# Mutating a nanobody against Ribosomal RNA small subunit methyltransferase G

The target is Ribosomal RNA small subunit methyltransferase G from Actinomycetota: MLRGEGELRGLIGPREQSRLWERHLLNSAAVVQHLPSTGLIVDVGSGAGLPGVVIAAMLPDAEVVLLEPMERRTQWLEEVVSTLGLTNARVERGRAEEYDGVLEADVVTARAVAATEKLARWCLPLLRPGGQLVALKGSSAAKELESAKYVLRKLGGDAGEVLDAPTIEGVDSTTVVRVMLKTVR

The starting nanobody, numbered sequentially along its chain: QVQLQESGGGLVQAGGSLRLSCAASGRTFGIDIMGWFRQAPGKEREFVAAIDVALGFTYDADSVKGRFAISRDNAKNTVYLQMNSLKPEDTAVYYCAADNLNQDPDSTEDWNYWGQGTQVTVSS

Backbone model:
Amino acid sequence: MLRGEGELRGLIGPREQSRLWERHLLNSAAVVQHLPSTGLIVDVGSGAGLPGVVIAAMLPDAEVVLLEPMERRTQWLEEVVSTLGLTNARVERGRAEEYDGVLEADVVTARAVAATEKLARWCLPLLRPGGQLVALKGSSAAKELESAKYVLRKLGGDAGEVLDAPTIEGVDSTTVVRVMLKTVR
Amino acid sequence: QVQLQESGGGLVQAGGSLRLSCAASGRTFGIDIMGWFRQAPGKEREFVAAIDVALGFTYDADSVKGRFAISRDNAKNTVYLQMNSLKPEDTAVYYCAADNLNQDPDSTEDWNYWGQGTQVTVSS
Repeated sequence: MLRGEGELRGLIGPREQSRLWERHLLNSAAVVQHLPSTGLIVDVGSGAGLPGVVIAAMLPDAEVVLLEPMERRTQWLEEVVSTLGLTNARVERGRAEEYDGVLEADVVTARAVAATEKLARWCLPLLRPGGQLVALKGSSAAKELESAKYVLRKLGGDAGEVLDAPTIEGVDSTTVVRVMLKTVR
Repeated sequence: QVQLQESGGGLVQAGGSLRLSCAASGRTFGIDIMGWFRQAPGKEREFVAAIDVALGFTYDADSVKGRFAISRDNAKNTVYLQMNSLKPEDTAVYYCAADNLNQDPDSTEDWNYWGQGTQVTVSS
């Protein structure tokens, strides 16, 4: 299924329930089908490394930045990157706002239970003109995009679209959302 | 949508203990962190404790460090707050919270989902 899944599960096994972790890995992999295979990808709020670590493992020709403000999480992410040999990934400790205009990413990814508006405020400023935000959302993604339309436009984003994400047996339905950054604000 | 249901609140004497529970249900995908806040009458809601759901790292407010412990049962999508050595100043409504893109656990604005709250009253 995923390259490196076995090693990653070994690193976190004592700390995490295996079924919940499998769902996170599978849902992270669903986002990869919508990503370019090269360029700079920034995973905002990377946490345990989802989807960023999965992206780095599946897209070895892309450069992946794992952006995380919390020190204990960044130490974990450094261990994962080292253990899995992800030479295309690096960990950056910081809040998304600290990197406004600094990274000029081709793609920003995030797992977003949070409102699309909050996600857009943190993620869109990290993109180069013409870059894209690709986020994992729940089934109300279309409704959330409509609710966020004013904020998206003000940040220079398009109206966004819901992307297809194949359902895998035993895994909750996941929706992928894309917002393109059209112009510099 | 994520729903959070607190339980375990009540009346307890100073020095006593209580254990709060918070069960998450609905679309729990993407929840990275769960935690507890509290609000005493006339005061702002303040951070108590949080736990990283996937990694198990805990974060405690200084005011409760050493007395309260947060833990998790991921199979039940539930977190617990064990409150020991309770003081009258711990009296408050305790709220469960959850989020996935949390950059500041101390800030109520970084938390997207909230429970209804459970009252804890510590008598002297």

All structures and binding outcomes here are predictions, with no experimental measurements behind them.

## Candidate 1

Is this binder improved by Y to G at position 59, in CDR2?

It appears not; predicted binding worsens greatly. The binder's Y59 rests against target M70, whereas the mutant cannot be placed reliably. Glycine removes the ring and loosens the backbone, and either could be costly.

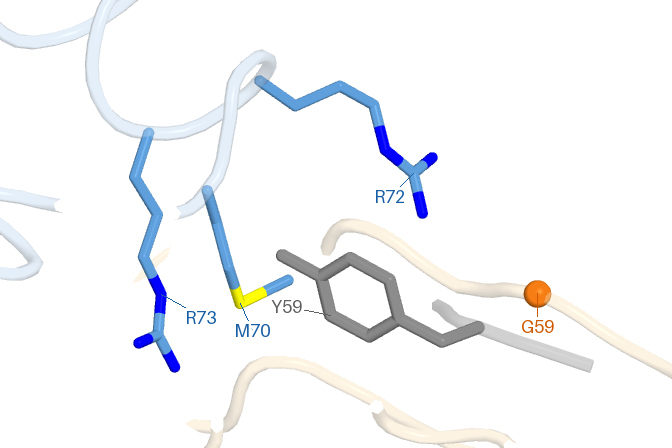
Y to G at position 59 near target M70, R72 and R73, with the old side chain gray, the new orange and the target blue. Dashes in these pictures mark polar contacts in a single prediction; the text counts only contacts that most of the models share.

## Candidate 2

With D to N at position 52, L to W at position 55 and Y to G at position 59, all in CDR2, does the binder hold on more tightly?

No, far less tightly, the prediction says. Before mutation, D52 forms a salt bridge with target R73, and L55 touches target A48 and W76. No dependable pose emerges. Glycine at 59 is damaging alone, so the other mutations cannot be judged.

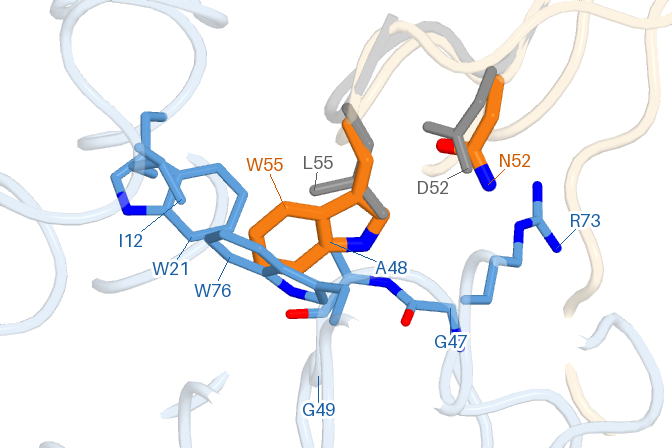
The mutations at positions 52 and 55, overlaid on the earlier pose, near target W21, A48, R73 and W76.

## Candidate 3

Does D to T at position 52, in CDR2, favour binding or disfavour it?

The prediction disfavours it. Neutral threonine cannot reproduce the salt bridge to target R73, which probably matters, although the mutant's placement is too uncertain to confirm this.

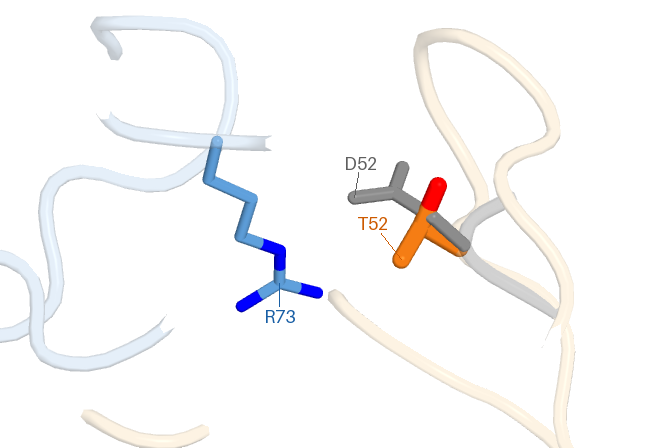
D to T at position 52, overlaid on the earlier pose, beside target R73.

## Candidate 4

F to L at position 57 and Y to R at position 59 in CDR2, with N to Q at position 100 in CDR3: keep or toss?

Toss; computed binding worsens. Originally, F57 lies against target R72, R73 and W76, and Y59 against M70. The binder's N100 touches target A112 and V113 and hydrogen-bonds to the A114 backbone. Losing two aromatic rings may hurt, but the mutant has no reliable pose and no mutation is isolated.

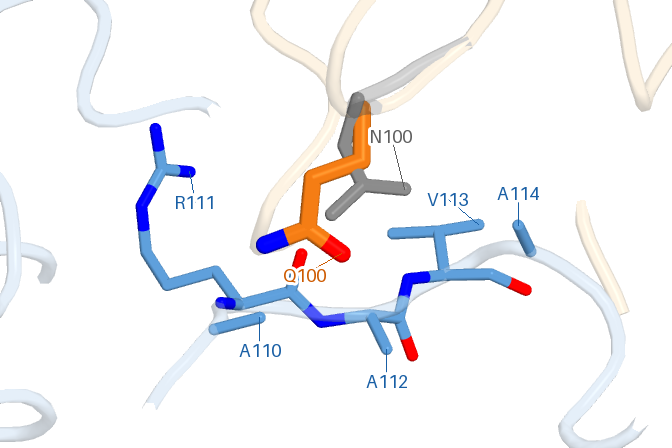
N to Q at position 100, overlaid on the earlier pose, beside target A110 through A114.

## Candidate 5

Is this binder improved by Y to H at position 113, in CDR3?

It appears not; predicted binding hardly changes. Tyrosine only grazes target V113, while histidine settles against it and hydrogen-bonds to its backbone. Contacts with target R15, W21 and S139 disappear, perhaps cancelling the gain. Tyrosine stays.

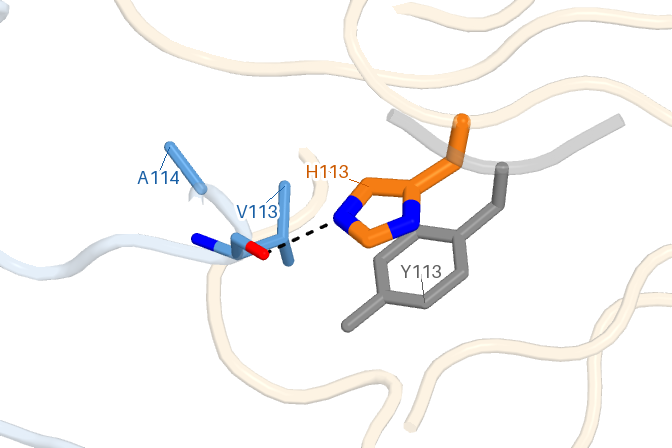
Y to H at position 113 beside target V113 and A114.

## Candidate 6

Do F to G at position 29 and D to S at position 32 in CDR1, with D to Y at position 110 in CDR3, tighten binding?

No, the modelled binding is weaker. The ring of F29 covers target H24, N27, R111 and L136, and D32 pairs with target R111; their small replacements merely brush the surface. Tyrosine at 110 keeps contact with target W122 and trades a backbone hydrogen bond to K118 for a hydrogen bond to E97. Salt bridges to target E16 and K118 also vanish. The stripped CDR1 is a plausible, unproven cause.

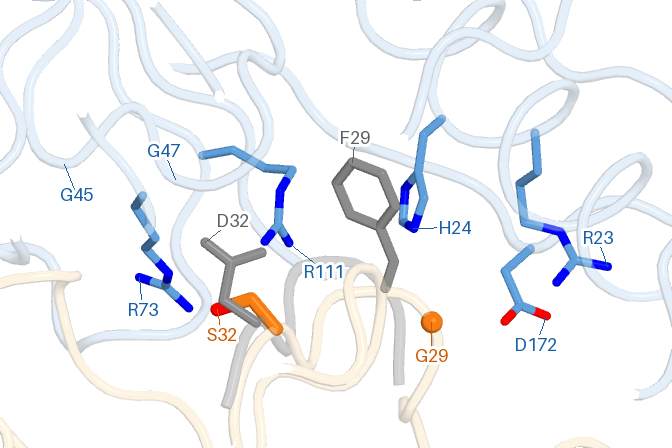
F to G at position 29 and D to S at position 32 near target H24, R73 and R111.

## Candidate 7

Does N to E at position 100, in CDR3, favour binding or disfavour it?

The prediction favours it. Asparagine's hydrogen bond to the target A114 backbone gives way to a backbone hydrogen bond with R111, and glutamate lies along target A112, V113 and A114. In CDR1, F29 gains contact with target L20 and D32 with R111, though some contacts with target R15, E16 and W21 go. Glutamate forms no salt bridge, so the benefit may come from better seating. This becomes the best design so far, and E100 carries forward.

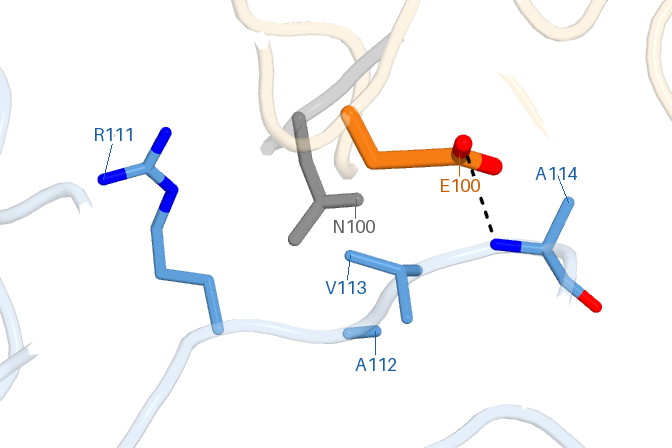
N to E at position 100 beside target R111, A112, V113 and A114.

## Candidate 8

D to A at position 99, L to T at position 101 and D to L at position 110, all in CDR3: keep or toss?

Toss; predicted binding falls sharply. Alanine loses the salt bridge from D99 to target K118. The binder's L101 reaches target G45, V113, K118 and W122, but threonine reaches only V113. Leucine at 110 still touches target W122 but loses the backbone hydrogen bond to K118. Underfilling the greasy site around position 101 may contribute, though the effects cannot be separated.

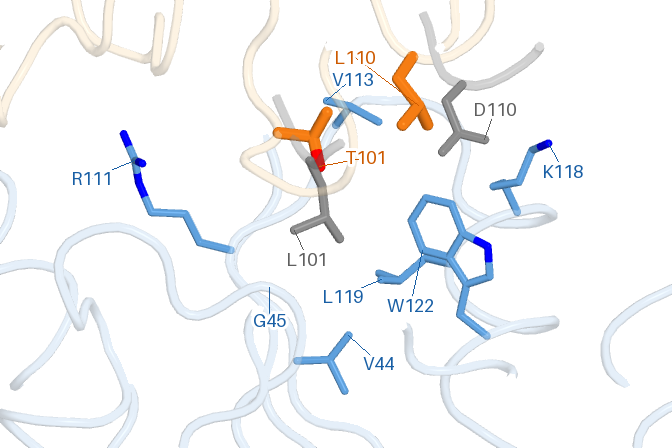
L to T at position 101 and D to L at position 110 near target V113, K118 and W122.

## Candidate 9

Is this binder improved by L to Q at position 55 in CDR2, with D to F at position 110 and N to R at position 112 in CDR3?

It appears not; predicted binding is much worse. Previously, L55 meets target A48 and W76, D110 meets K118 and W122, and N112 skims A114. The mutant finds no trustworthy pose. Polar glutamine may suit leucine's hydrophobic patch poorly, but any of the three could be responsible.

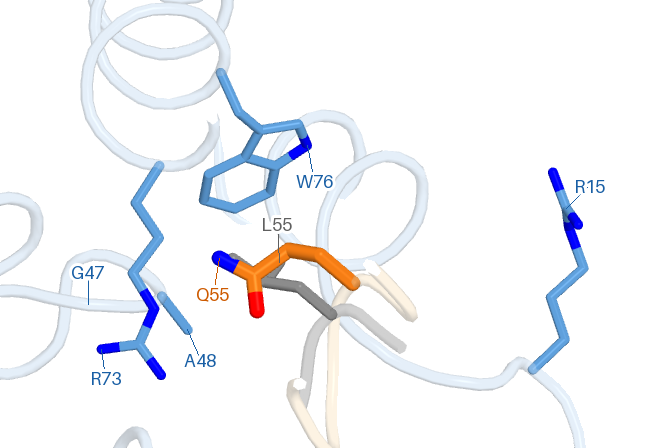
L to Q at position 55 near target A48, R73 and W76.

## Candidate 10

With I to L at position 33 in CDR1, plus L to H at position 55 and F to L at position 57 in CDR2, is binding tighter than in the best design so far?

No, it is predicted to be far weaker. Position 33 moves from grazing target M70 and R73 to resting on M70. Histidine keeps leucine's contacts with target A48 and W76, while position 57 retains R72 but loses R73 and W76. Packing on target R111 and a hydrogen bond to K118 also slip. These changes do not clearly explain so large a drop.

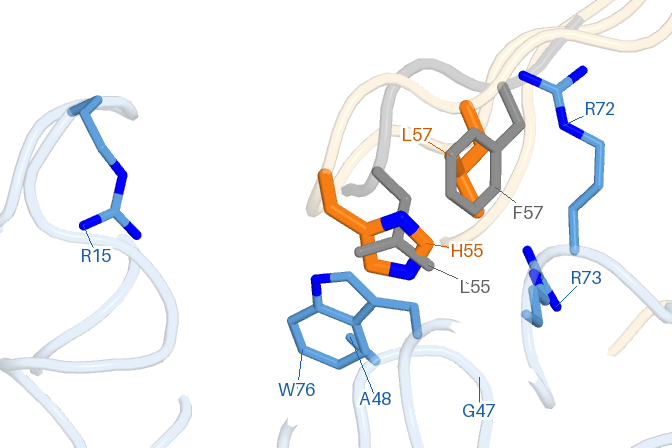
L to H at position 55 and F to L at position 57 near target A48, R72, R73 and W76.

## Candidate 11

Does Q to Y at position 103, in CDR3, favour binding or disfavour it?

The prediction disfavours it. Tyrosine keeps contact with target P69, R95, A96 and W122 and adds V44, but loses glutamine's hydrogen bonds to E97 and the A96 backbone. The binder's D110 also switches from target K118 to R95. Extra packing apparently cannot replace polar pairing here.

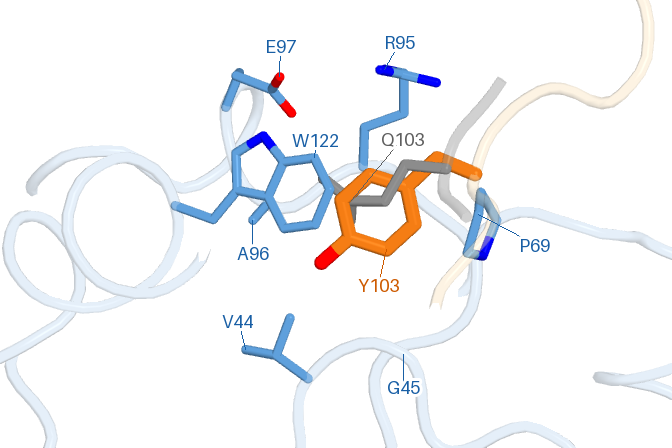
Q to Y at position 103 among target V44, P69, R95, A96, E97 and W122.

## Candidate 12

L to P at position 55, in CDR2: keep or toss?

Toss; expected binding worsens greatly. Proline still touches target W76 but misses A48, and CDR1 loses packing on target L20 and R111, despite a new salt bridge from D110 to target R95. A short, rigid ring may distort the loop. Since candidates with W, Q or H here also fare badly, leucine's shape and greasiness may both matter.

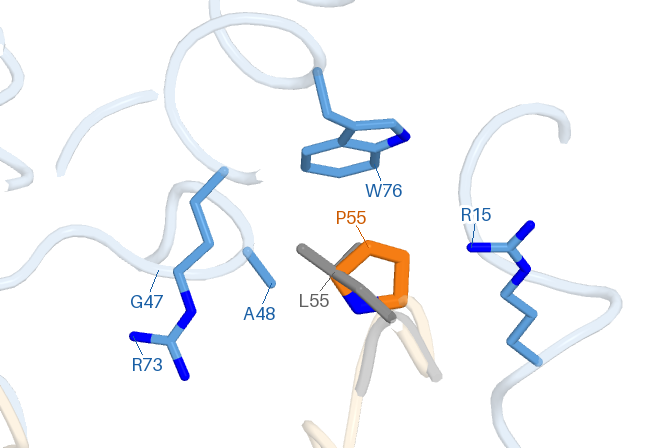
L to P at position 55 near target A48, R73 and W76.

## Candidate 13

Is this binder improved by D to S at position 99, L to M at position 101 and Q to R at position 103, all in CDR3?

It appears so; predicted binding strengthens. Serine gives up the salt bridge to target K118. Flexible methionine keeps target G45, V113 and W122, losing a backbone hydrogen bond to K118 but reaching R111 and L119. Arginine replaces glutamine's hydrogen bonds with a salt bridge to target E97, despite the like charge of target R95 nearby. The binder's I33 and N102 also engage target R73. No mutation earns sole credit, and all three join the best design so far.

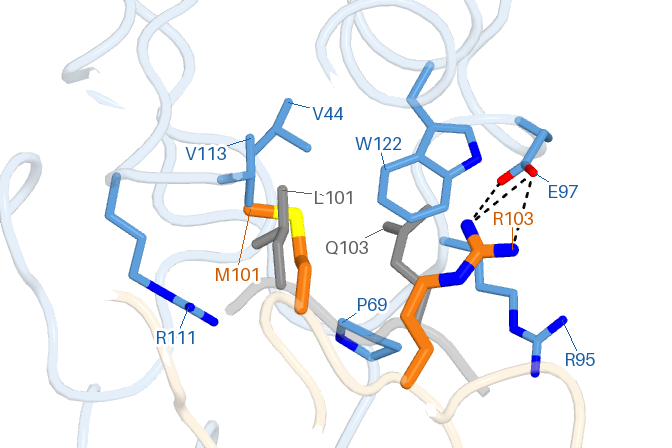
L to M at position 101 and Q to R at position 103 near target R95, E97, V113 and W122.

## Candidate 14

Does the variant with D to L at position 32, in CDR1, bind more tightly than the best design so far?

No, less tightly, by prediction. Aspartate now bridges target R73 and R111, whereas leucine only brushes G47, A48 and R73. The binder's I33 loses its packing and E100 its hydrogen bond. A site between two arginines evidently prefers a negative charge.

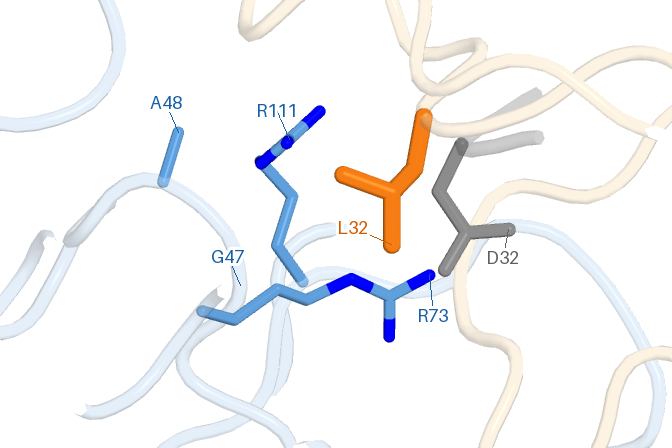
D to L at position 32 near target G47, A48, R73 and R111.

## Candidate 15

Does A to M at position 54, in CDR2, favour binding or disfavour it?

The prediction favours it. Alanine contacts only target W21. Methionine preserves that packing and its backbone hydrogen bond while extending to target L20, H24 and A48, probably filling spare hydrophobic space. The binder's F29 also gains a backbone hydrogen bond to target H24. The mutation is kept.

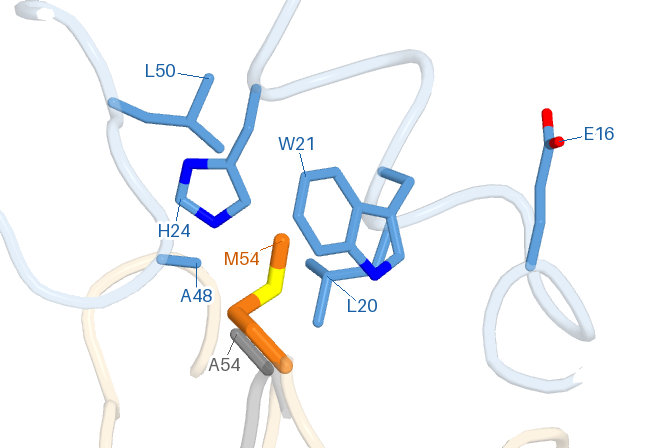
A to M at position 54 among target L20, W21, H24 and A48.

## What the target wants

Candidate 15 is the best overall, with a confidently modelled interface and far better predicted binding than the start. It carries M54, S99, E100, M101 and R103.

Its sequence: QVQLQESGGGLVQAGGSLRLSCAASGRTFGIDIMGWFRQAPGKEREFVAAIDVMLGFTYDADSVKGRFAISRDNAKNTVYLQMNSLKPEDTAVYYCAASEMNRDPDSTEDWNYWGQGTQVTVSS

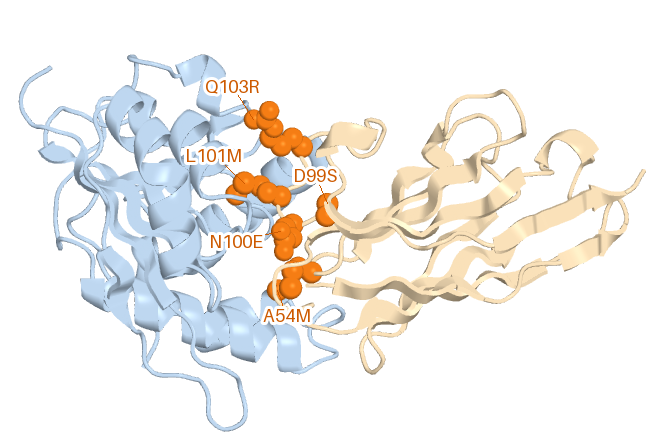
The final complex, with the target pale blue, the binder pale orange and side chains that differ from the start as orange spheres.

The predictions favour acidic binder residues at 32 and 52, facing target R73 and, for 32, R111. They favour hydrophobic side chains fitted to their sites: M54 against target L20 and W21, L55 against A48 and W76, and Y59 against M70. The binder's F29 and F57 seem worth retaining, though neither is mutated alone.

In CDR3, the predictions favour E100 along the target's R111 loop and, as part of a joint change, M101 against target W122 and R103 paired with target E97. The salt bridge from position 99 appears dispensable in that combination. They argue against neutralising 32 or 52, replacing L55, stripping the ring from 59, or trading the polar pairing at 103 for aromatic bulk.